User: A helix glutamate, cradled by the backbone of an antibody loop, marks this site on alkylmercury lyase from Streptomyces. The binder is an Fv, numbered sequentially along each chain.

Target: MELVVLAVPDCPNAPAMLQRLEQVLPGSAASVDVRVISSEEEAARYGMHGSPTLLVNGADPFAPPRAAVSVSCRIYRDAGGRAAGAPSVQQLAAALQQARPTGG

Starting binder: VH: QVQLVQSGAEVKKPGASVKVSCKASGYTFTDYGMNWVRQATGQGLEWMGKILPKYDFTGYAQKFQGRVTMTRNTSISTAYMELSSLRSEDTAVYYCARARRFFSGEGLVYWGQGTTVTVSS VL: QSVLTQPPSVSAAPGQKVTISCSGSSSNIGSNKVSWYQQLPGTAPKLLIYDNNKRPSGIPDRFSGSKSGTSATLGITGLQTGDEADYYCGTPDDSGNEYMVFGGGTKLTVL

Structure prediction before any mutation:
């Protein structure tokens, strides 16, 4: 499983996403690749849909149907529809579970 | 051996700023977040914020948003916490602390010796 | 005051057992890992328990931790006079983007 977090410089919500990812990961969070995005051209190159963006195997599991490339602050919604700067621990756990191969 | 060594005690007047340093050794400085925690005399622990030195990402407790700035110099493995517009209630011991895991604030396994900041009129 | 509620004090005789509770909510203890800290007088805090129930190297097994629902408990058996300290629980809180919150602390007296 490949995990990349895309964030703009000085993103106040990137630490929250990274902390929550670490909580759901059994191993070292050093396996999470972080890319700092400083331009709209870089955002397009890496598929950033606002800061922060999580890519799981190259795909944004939280992207809306018409996700646009953006360097702006991203709004995530919890189960109650409340705005947040990053997905909840439960939302991250679910997204990673859906990407895991079954079996073994 | 992991070690966090903080700058010495400070005495400040209300309205001033203070900048506390925390020099890390015994590990790769950029691989772990640095947390700042304070404690007023006879009071409990209060988390102030953290910095991820590799990416210069910061997260501050809401109470300190707008007054605190956390920075680092990776070439000398040193983190800094600056608190502005000091008041008497900011009199406390200020600690830097490193978590056991890369990004988390949970499990603060290594602590600096503390820096006493006294704000008196 | 504190998001995490601890009793202000507990006491027991040497050799006895004591527990210290930490009560929170679904956004903190309910969703996150809990750590416990010992602070001896005049010293920096020391990590006793992380990941709800795990001990760092050098912490004796008479210190234990558990978590159930939105509450956590620190257990100390075989009390020694050197255990007289303040004890804090700590955990992230997701609702306010507080990456860490602490309990108000519990003073343990060994009589």
């Amino acid at each position: 499983m490949e995990l990349v977090v895309l964030a703009v410089p000085d993103c106040p919500n990137a630490p929250a996403m990274l902390q929550r990812l670490e909580q759901v990961l059994p191993g070292s969070a050093a396996s999470v690749d972080v890319r700092v995005i400083s331009s709209e051209e870089e955002a397009a190159r890496y598929g950033m849909h606002g800061s922060p963006t999580l890519l799981v195997n190259g795909a944004d599991p939280f992207a809306p149907p018409r996700a646009a490339v953006s360097v702006s602050c991203r709004i995530y919604r919890d189960a109650g529809g409340r705005a947040a700067g990053a997905p909840s621990v439960q939302q991250l756990a679910a997204a990673l579970q859906q990407a895991r191969p079954t079996g073994g | 051996q992991v070690q966090l060594v903080q700058s010495g005690a400070e005495v400040k007047k209300p309205g001033a700023s203070v900048k506390v340093s925390c020099k890390a050794s015994g590990y790769t400085f950029t691989d772990y977040g640095m947390n700042w925690v304070r404690q007023a005399t006879g009071q409990g622990l209060e988390w102030m914020g953290k910095i991820l030195p590799k990416y210069d990402f910061t997260g501050y407790a809401q109470k300190f948003q707008g007054r605190v700035t956390m920075t680092r110099n990776t070439s000398i493995s040193t983190a800094y916490m600056e608190l502005s517009s000091l008041r008497s209630e900011d009199t406390a011991v200020y600690y830097c602390a490193r978590a056991r895991r890369f990004f988390s604030g949970e499990g603060l396994v290594y602590w600096g010796q503390g820096t006493t900041v006294t704000v008196s009129s | 005051q504190s998001v995490l509620t601890q009793p202000p004090s507990v006491s027991a005789a040497p050799g006895q057992k004591v527990t210290i509770s930490c009560s929170g909510s679904s956004s903190n203890i309910g969703s996150n890992k809990v750590s416990w800290y010992q602070q001896l007088p005049g010293t920096a805090p020391k990590l006793l328990i992380y990941d709800n129930n795990k001990r760092p190297s050098g912490i004796p097994d008479r210190f234990s931790g558990s978590k159930s629902g939105t509450s956590a408990t620190l257990g100390i058996t075989g009390l020694q006079t050197g255990d007289e300290a303040d004890y804090y629980c700590g955990t992230p809180d997701d609702s306010g983007n507080e990456y860490m919150v602490f309990g108000g602390g519990t003073k343990l007296t060994v009589l």

How does the Fv sit on the site?

Model: The structures and changes in binding described here are all predicted, not measured. That glutamate is target Glu22, held by heavy CDR-H3. Heavy CDR-H2 covers a nonpolar patch around target Ala14, Pro15 and Val34, while the light chain meets Gln19, Arg20 and Gln23 on the target helix. Each variant is built on the incumbent, the best design so far, and compared with it.

User: What does heavy Y55D do in CDR-H2?

Model: It comes out far behind in the prediction. Heavy Tyr55 rests against target Val34, and the aspartate variant has no reliable pose. A short, charged side chain is probably a poor substitute for a ring beside a nonpolar valine.

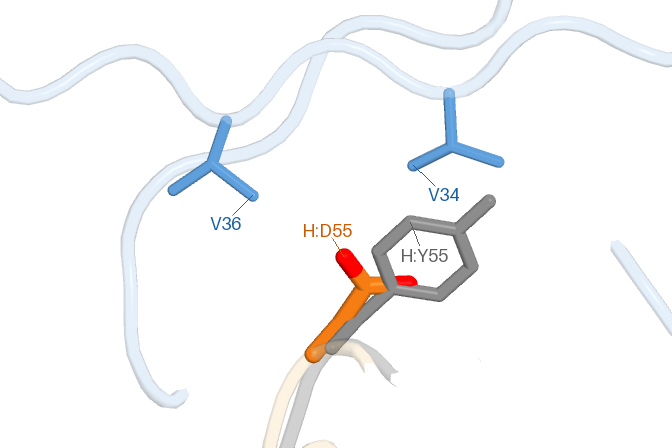
Heavy Y55D is overlaid on the earlier pose near target Val34 and Val36, with the old side chain gray, the new one orange and target residues blue. The close-ups each come from a single predicted structure, whose polar contacts are dashed; only those that persist from model to model count as bonds in the text.

User: And light Y99R, in CDR-L3?

Model: This swap is predicted to be severely damaging. Light Tyr99 lies against target Pro15 and Ala16, hydrogen-bonds to the Pro12 backbone, and bonds to Gln19 through its own backbone. The arginine variant cannot be placed with confidence. A flexible cation seems ill suited to the surface that the ring covers.

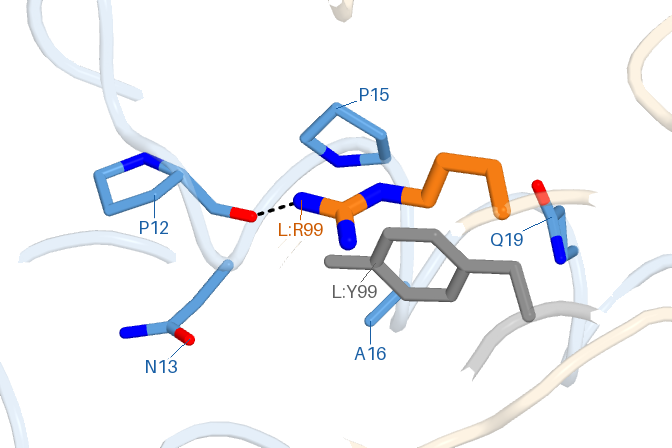
Light Y99R is shown with target Pro12, Pro15, Ala16 and Gln19.

User: How does light N32F fare in CDR-L1?

Model: It is predicted to be tolerated, ranking about level, so the incumbent stays. Light Asn32 touches and hydrogen-bonds to target Gln23, whereas phenylalanine leans on Gln19 in a shifted pose. Heavy Tyr55 gains bonds to target Asp33 and the Val34 backbone, but heavy Lys50 loses target Gln19 and heavy Leu52 loses target Pro15. The gains and losses may cancel.

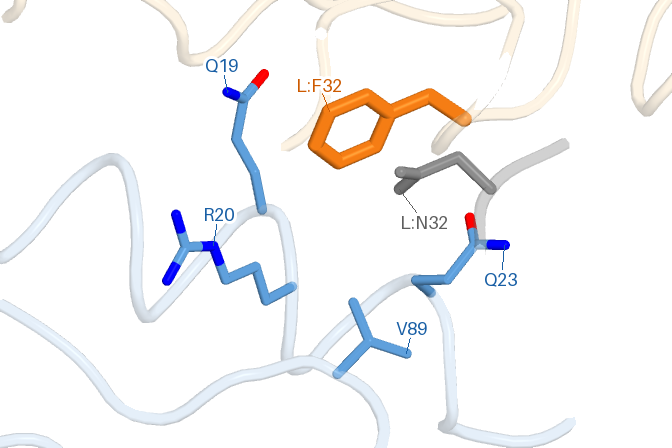
Light N32F appears among target Gln19, Arg20, Gln23 and Val89.

User: What about heavy F103M, in CDR-H3?

Model: It underperforms badly in silico. Heavy Phe103 nestles against target Leu18, Glu22 and Ala29, and its backbone bonds to Glu22. Methionine is also nonpolar but yields no dependable pose, which suggests that the ring's shape and rigidity matter.

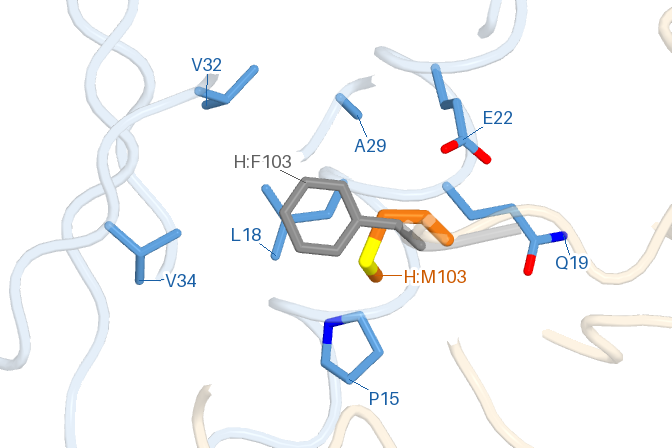
Heavy F103M is drawn with nearby target residues, including Leu18, Glu22 and Ala29.

User: Suppose heavy G59E and heavy S104R come together.

Model: The pair ranks far lower. Heavy Gly59, in CDR-H2, only grazes target Pro15, while the backbone of heavy Ser104, in CDR-H3, bonds to target Glu22. Either larger, charged side chain might crowd its loop, but the new pose is uncertain and neither swap can be blamed alone.

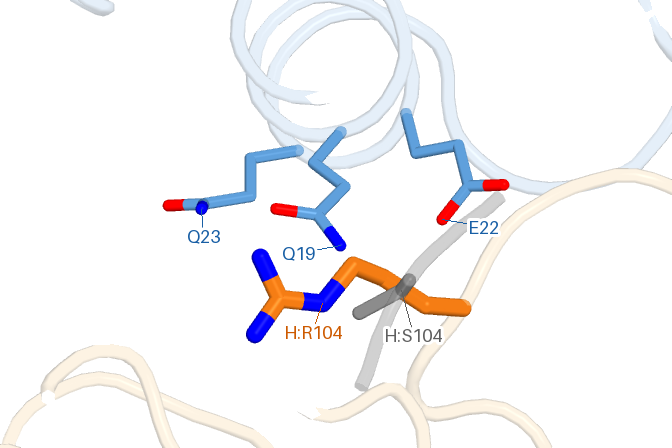
Heavy S104R is shown beside target Gln19, Glu22 and Gln23.

User: What happens with heavy G105H?

Model: The variant falls far behind in the prediction. Heavy Gly105, also in CDR-H3, bonds through its backbone to target Gln19, and histidine leaves no trustworthy pose. That close approach may need glycine's small size or backbone freedom.

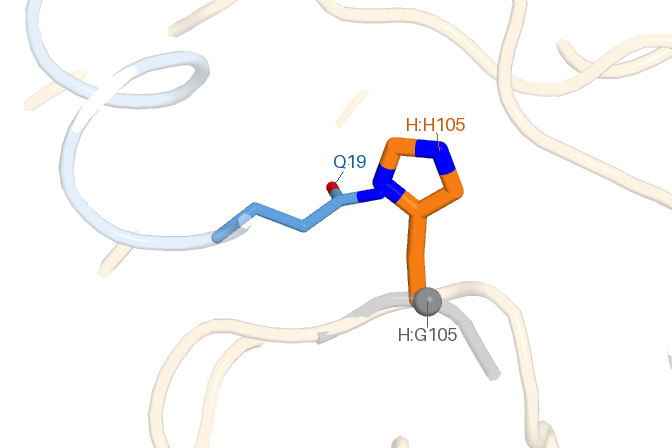
Heavy G105H appears next to target Gln19.

User: And light N32Y?

Model: It comes out ahead in the prediction and becomes the incumbent. Light Tyr32 gives up asparagine's hydrogen bond to target Gln23 but still lies against it, while reaching Val89 and both touching and hydrogen-bonding to Arg20. Light Asp94 loses its backbone bond to target Arg20, and heavy Leu52 loses its packing with target Pro15. Since phenylalanine only ranks level here, the hydroxyl probably makes the difference.

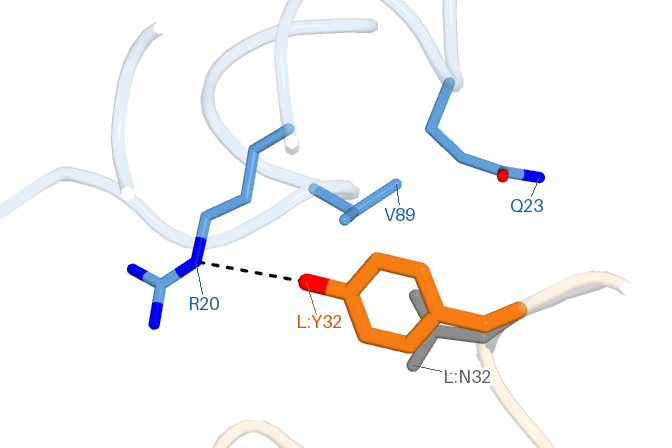
Light N32Y is drawn with target Arg20, Gln23 and Val89.

User: How do light K33Y and light P92S do together?

Model: They outperform the incumbent by a wide margin in silico, and both carry forward. In CDR-L1, Lys33 scarcely reaches target Gln23, whereas tyrosine settles against it. In CDR-L3, Pro92 rests on target Gln19, and serine turns that contact into a hydrogen bond. The light Ser31 backbone also gains a bond to target Gln23. A broad ring and a small hydroxyl both plausibly suit glutamine's flat, polar amide, but the credit cannot be divided.

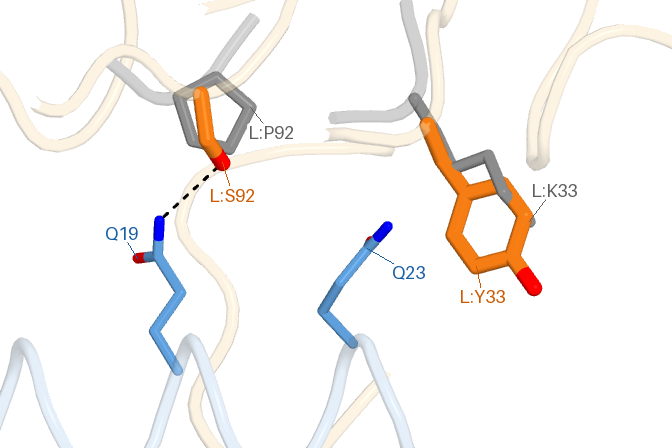
Light P92S and K33Y are shown with target Gln19 and Gln23.

User: What does heavy F103P do?

Model: It ranks much lower. Proline keeps contact with target Leu18 but loses phenylalanine's packing and backbone bond with Glu22, and heavy Phe102 loses its backbone bond there too. Proline has no amide hydrogen to donate and restricts the loop, which likely disrupts the cradle. A new salt bridge from heavy Arg101 to target Glu22 does not compensate.

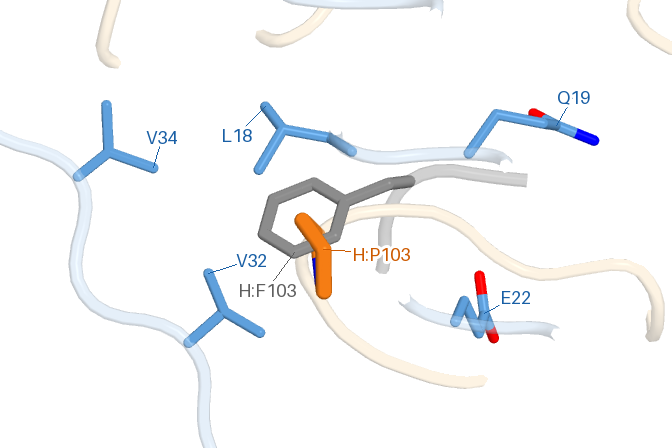
Heavy F103P appears with target residues including Leu18, Gln19 and Glu22.

User: What about heavy R101S with heavy S104N?

Model: Together they are predicted to be highly damaging. Heavy Arg101 lies along target Glu22 and bonds to the backbones of Glu22 and Gly27, while heavy Ser104 contributes a backbone bond to that glutamate. No credible pose emerges for the variant. Lost reach or an altered CDR-H3 shape could be responsible.

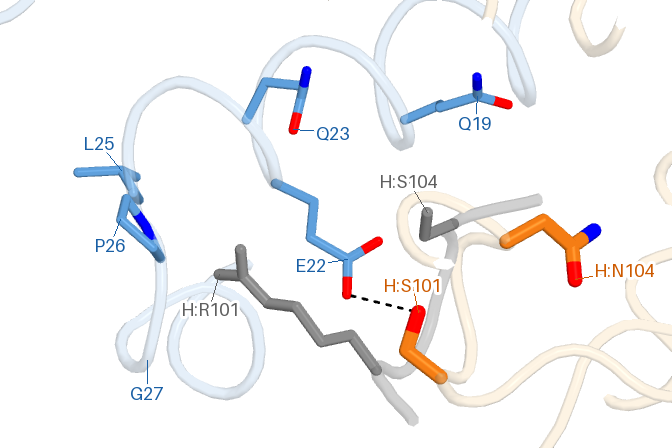
Heavy R101S and S104N are drawn near target Glu22, Gln23 and Gly27.

User: And heavy F103T?

Model: Threonine comes out far behind in the prediction. It retains phenylalanine's contacts with target Leu18 and Glu22, touches Gln19, and adds hydrogen bonds to Glu22 and the Leu18 backbone. However, backbone bonds vanish from heavy Gly105 to target Gln19 and from light Ser31 to target Gln23. Extra polar contacts apparently cannot replace the ring's bulk.

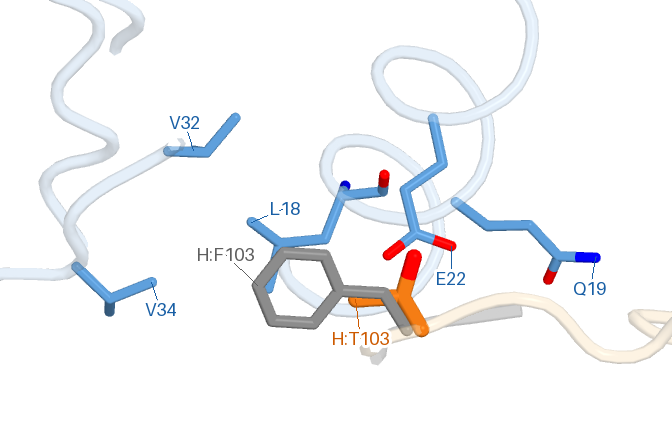
Heavy F103T is shown beside target Leu18, Gln19 and Glu22.

User: How does heavy T58I fare in CDR-H2?

Model: It underperforms sharply in silico. Both threonine and isoleucine merely brush target Pro12 and Pro15. Elsewhere, light Tyr32 loses its packing with target Gln23, while heavy Asp56 moves away from the like charge of target Asp10. These contacts do not explain so large a drop.

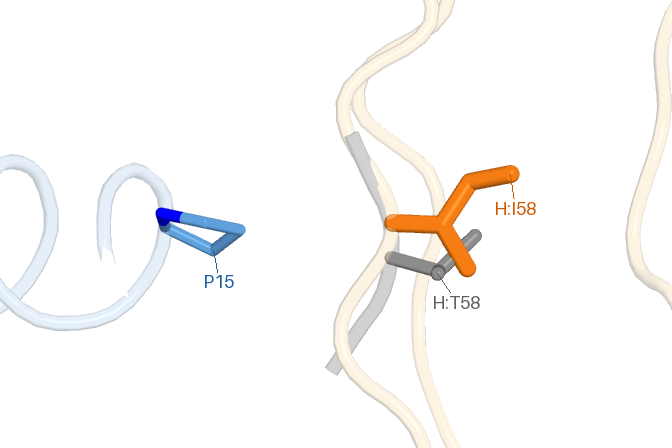
Heavy T58I appears next to target Pro15.

User: What about its neighbor, heavy F57Y?

Model: That variant ranks lower. Heavy Phe57 covers target Ala7, Ala14, Pro15 and Val34. Tyrosine leaves Val34, spreads onto Pro9, Asp10, Cys11 and Val36, and bonds to the Ala7 and Val8 backbones. Burying its hydroxyl may cost more than those bonds return.

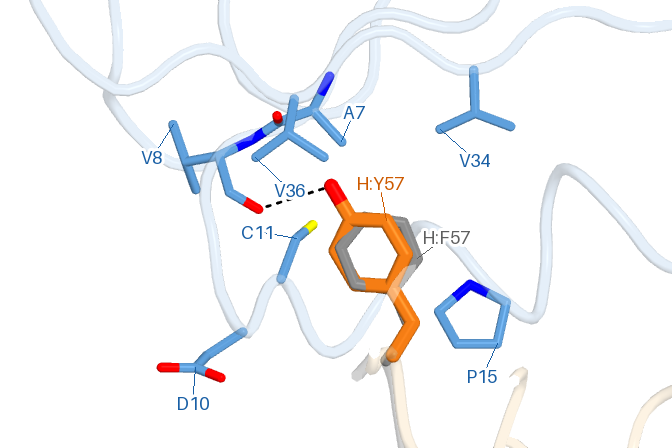
Heavy F57Y is drawn among target residues including Ala7, Val8, Pro15 and Val34.

User: What happens with light Y32A?

Model: The swap is predicted to be very damaging. Light Tyr32 bonds to target Arg20 and lies against Gln23 and Val89, whereas alanine hardly reaches Gln23. Light Ser31 also loses its bonds to target Gln23 and Gln90, and light Ser92 its bond to target Gln19. The tyrosine may therefore help seat the surrounding light chain.

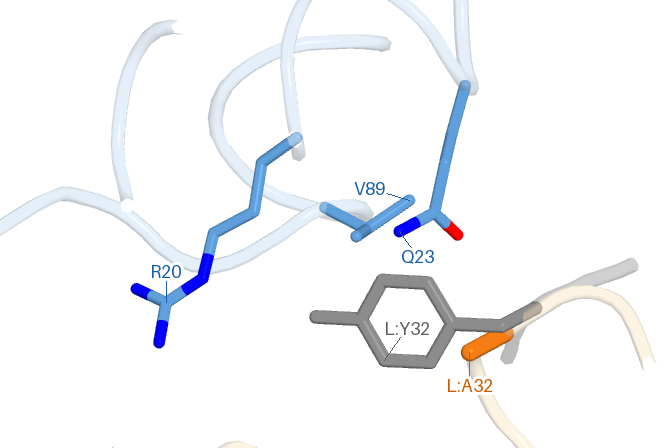
Light Y32A is shown with target Arg20, Gln23 and Val89.

User: And heavy F102L, in CDR-H3?

Model: It is predicted to be advantageous, and the variant takes over as incumbent. Leucine preserves phenylalanine's backbone bond to target Glu22 and adds packing against Ala29 and Ala30. Heavy Phe103 also gains contact with target Ala29, though light Ser31 loses its backbone bond to target Gln23. The smaller, branched side chain seems to fit this target loop better.

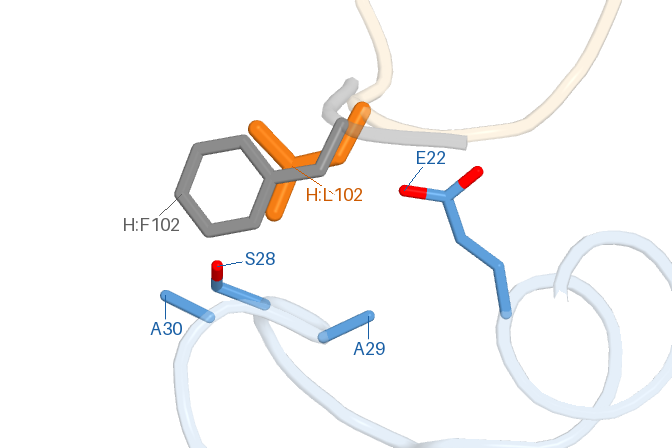
Heavy F102L appears with target Glu22, Ser28, Ala29 and Ala30.

User: How do heavy R101K and heavy F103L do as a pair?

Model: They rank far lower. Lysine keeps arginine's contact with target Glu22 and bonds to the Gly27 backbone. Leucine keeps phenylalanine's contacts with target Leu18 and Glu22 but trades Ala29 for Val32. Despite some gains elsewhere, heavy Leu102 loses its backbone bond to target Glu22, and heavy Phe57 slips off target Pro15. Harm from losing the ring would fit the other swaps of heavy Phe103, but the lysine may contribute.

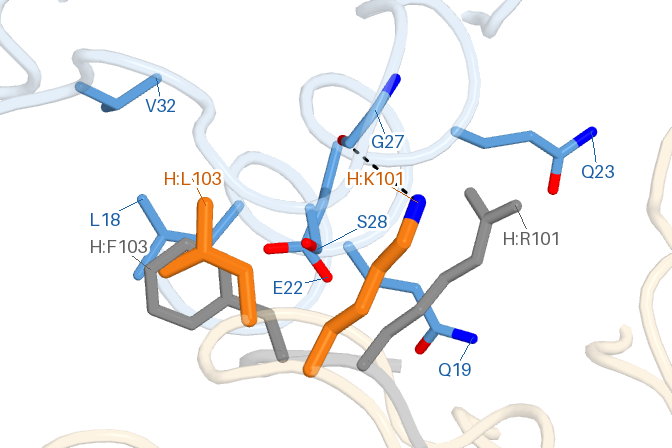
Heavy F103L and R101K are drawn near target Leu18, Glu22, Gly27 and Val32.

User: What does heavy L52I do in CDR-H2?

Model: It comes out behind in the prediction. Heavy Leu52 only skims target Pro15 and Leu18, while isoleucine sits against Pro15. Heavy Phe57 exchanges target Ala7 for Leu18 and Val34, and heavy Arg101 gains a salt bridge to target Glu22, but heavy Leu102 and Phe103 lose target Ala30 and Ala29, respectively. A closer fit here may come at the expense of CDR-H3 packing.

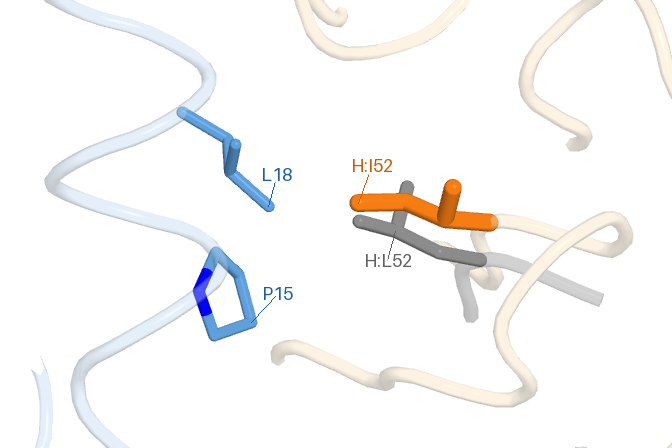
Heavy L52I is shown beside target Pro15 and Leu18.

User: And light D94T, in CDR-L3?

Model: It underperforms heavily in silico. Light Asp94 forms a salt bridge with target Arg20, which neutral threonine only just reaches. Heavy Leu102 also loses target Ala30, and new heavy-chain contacts elsewhere do not compensate. The missing charge pair is the likeliest cause.

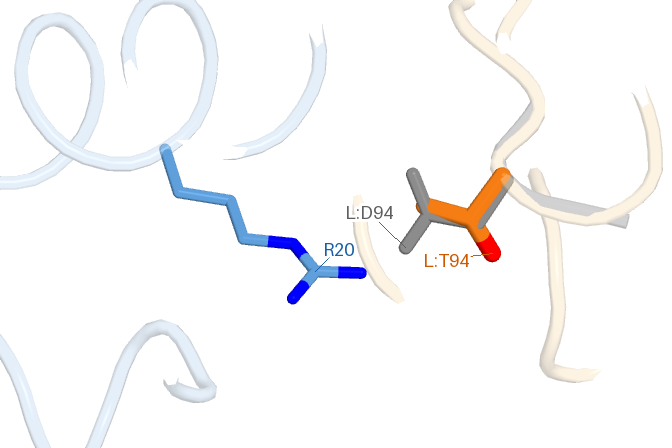
Light D94T appears beside target Arg20, with the old binder overlaid on the new pose.

User: Which design ranks highest overall?

Model: The one carrying light N32Y, K33Y and P92S with heavy F102L. It comes out far ahead of the start in the prediction, with a confidently modelled interface.

Final binder: VH: QVQLVQSGAEVKKPGASVKVSCKASGYTFTDYGMNWVRQATGQGLEWMGKILPKYDFTGYAQKFQGRVTMTRNTSISTAYMELSSLRSEDTAVYYCARARRLFSGEGLVYWGQGTTVTVSS VL: QSVLTQPPSVSAAPGQKVTISCSGSSSNIGSYYVSWYQQLPGTAPKLLIYDNNKRPSGIPDRFSGSKSGTSATLGITGLQTGDEADYYCGTSDDSGNEYMVFGGGTKLTVL

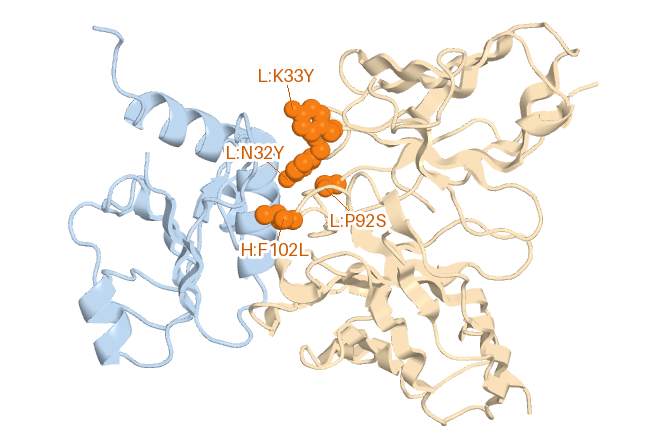
The whole final complex shows the target in pale blue and the binder in pale orange, with side chains that differ from the start as orange spheres.

User: What does this target want from a binder?

Model: The predictions favor a heavy CDR-H3 whose backbone holds target Glu22 through Leu102, Phe103 and Ser104, and target Gln19 through Gly105. That loop does best with leucine at 102 against target Ala29 and Ala30, an aromatic ring at 103 over target Leu18, and glycine at 105. Heavy Arg101 and Ser104 stay, though they are only varied in pairs. On the nonpolar patch, the preference is for rings at heavy Tyr55, heavy Phe57 and light Tyr99.

Along the polar side of the helix, the predictions favor light Tyr32 and a negative charge at light Asp94 for target Arg20, plus light Tyr33 and Ser92, taken together, for target Gln23 and Gln19. They disfavor charged replacements for heavy Tyr55 or light Tyr99, a hydroxyl on heavy Phe57, isoleucine at heavy 52 or 58, and giving up the ring of heavy Phe103, even for extra hydrogen bonds.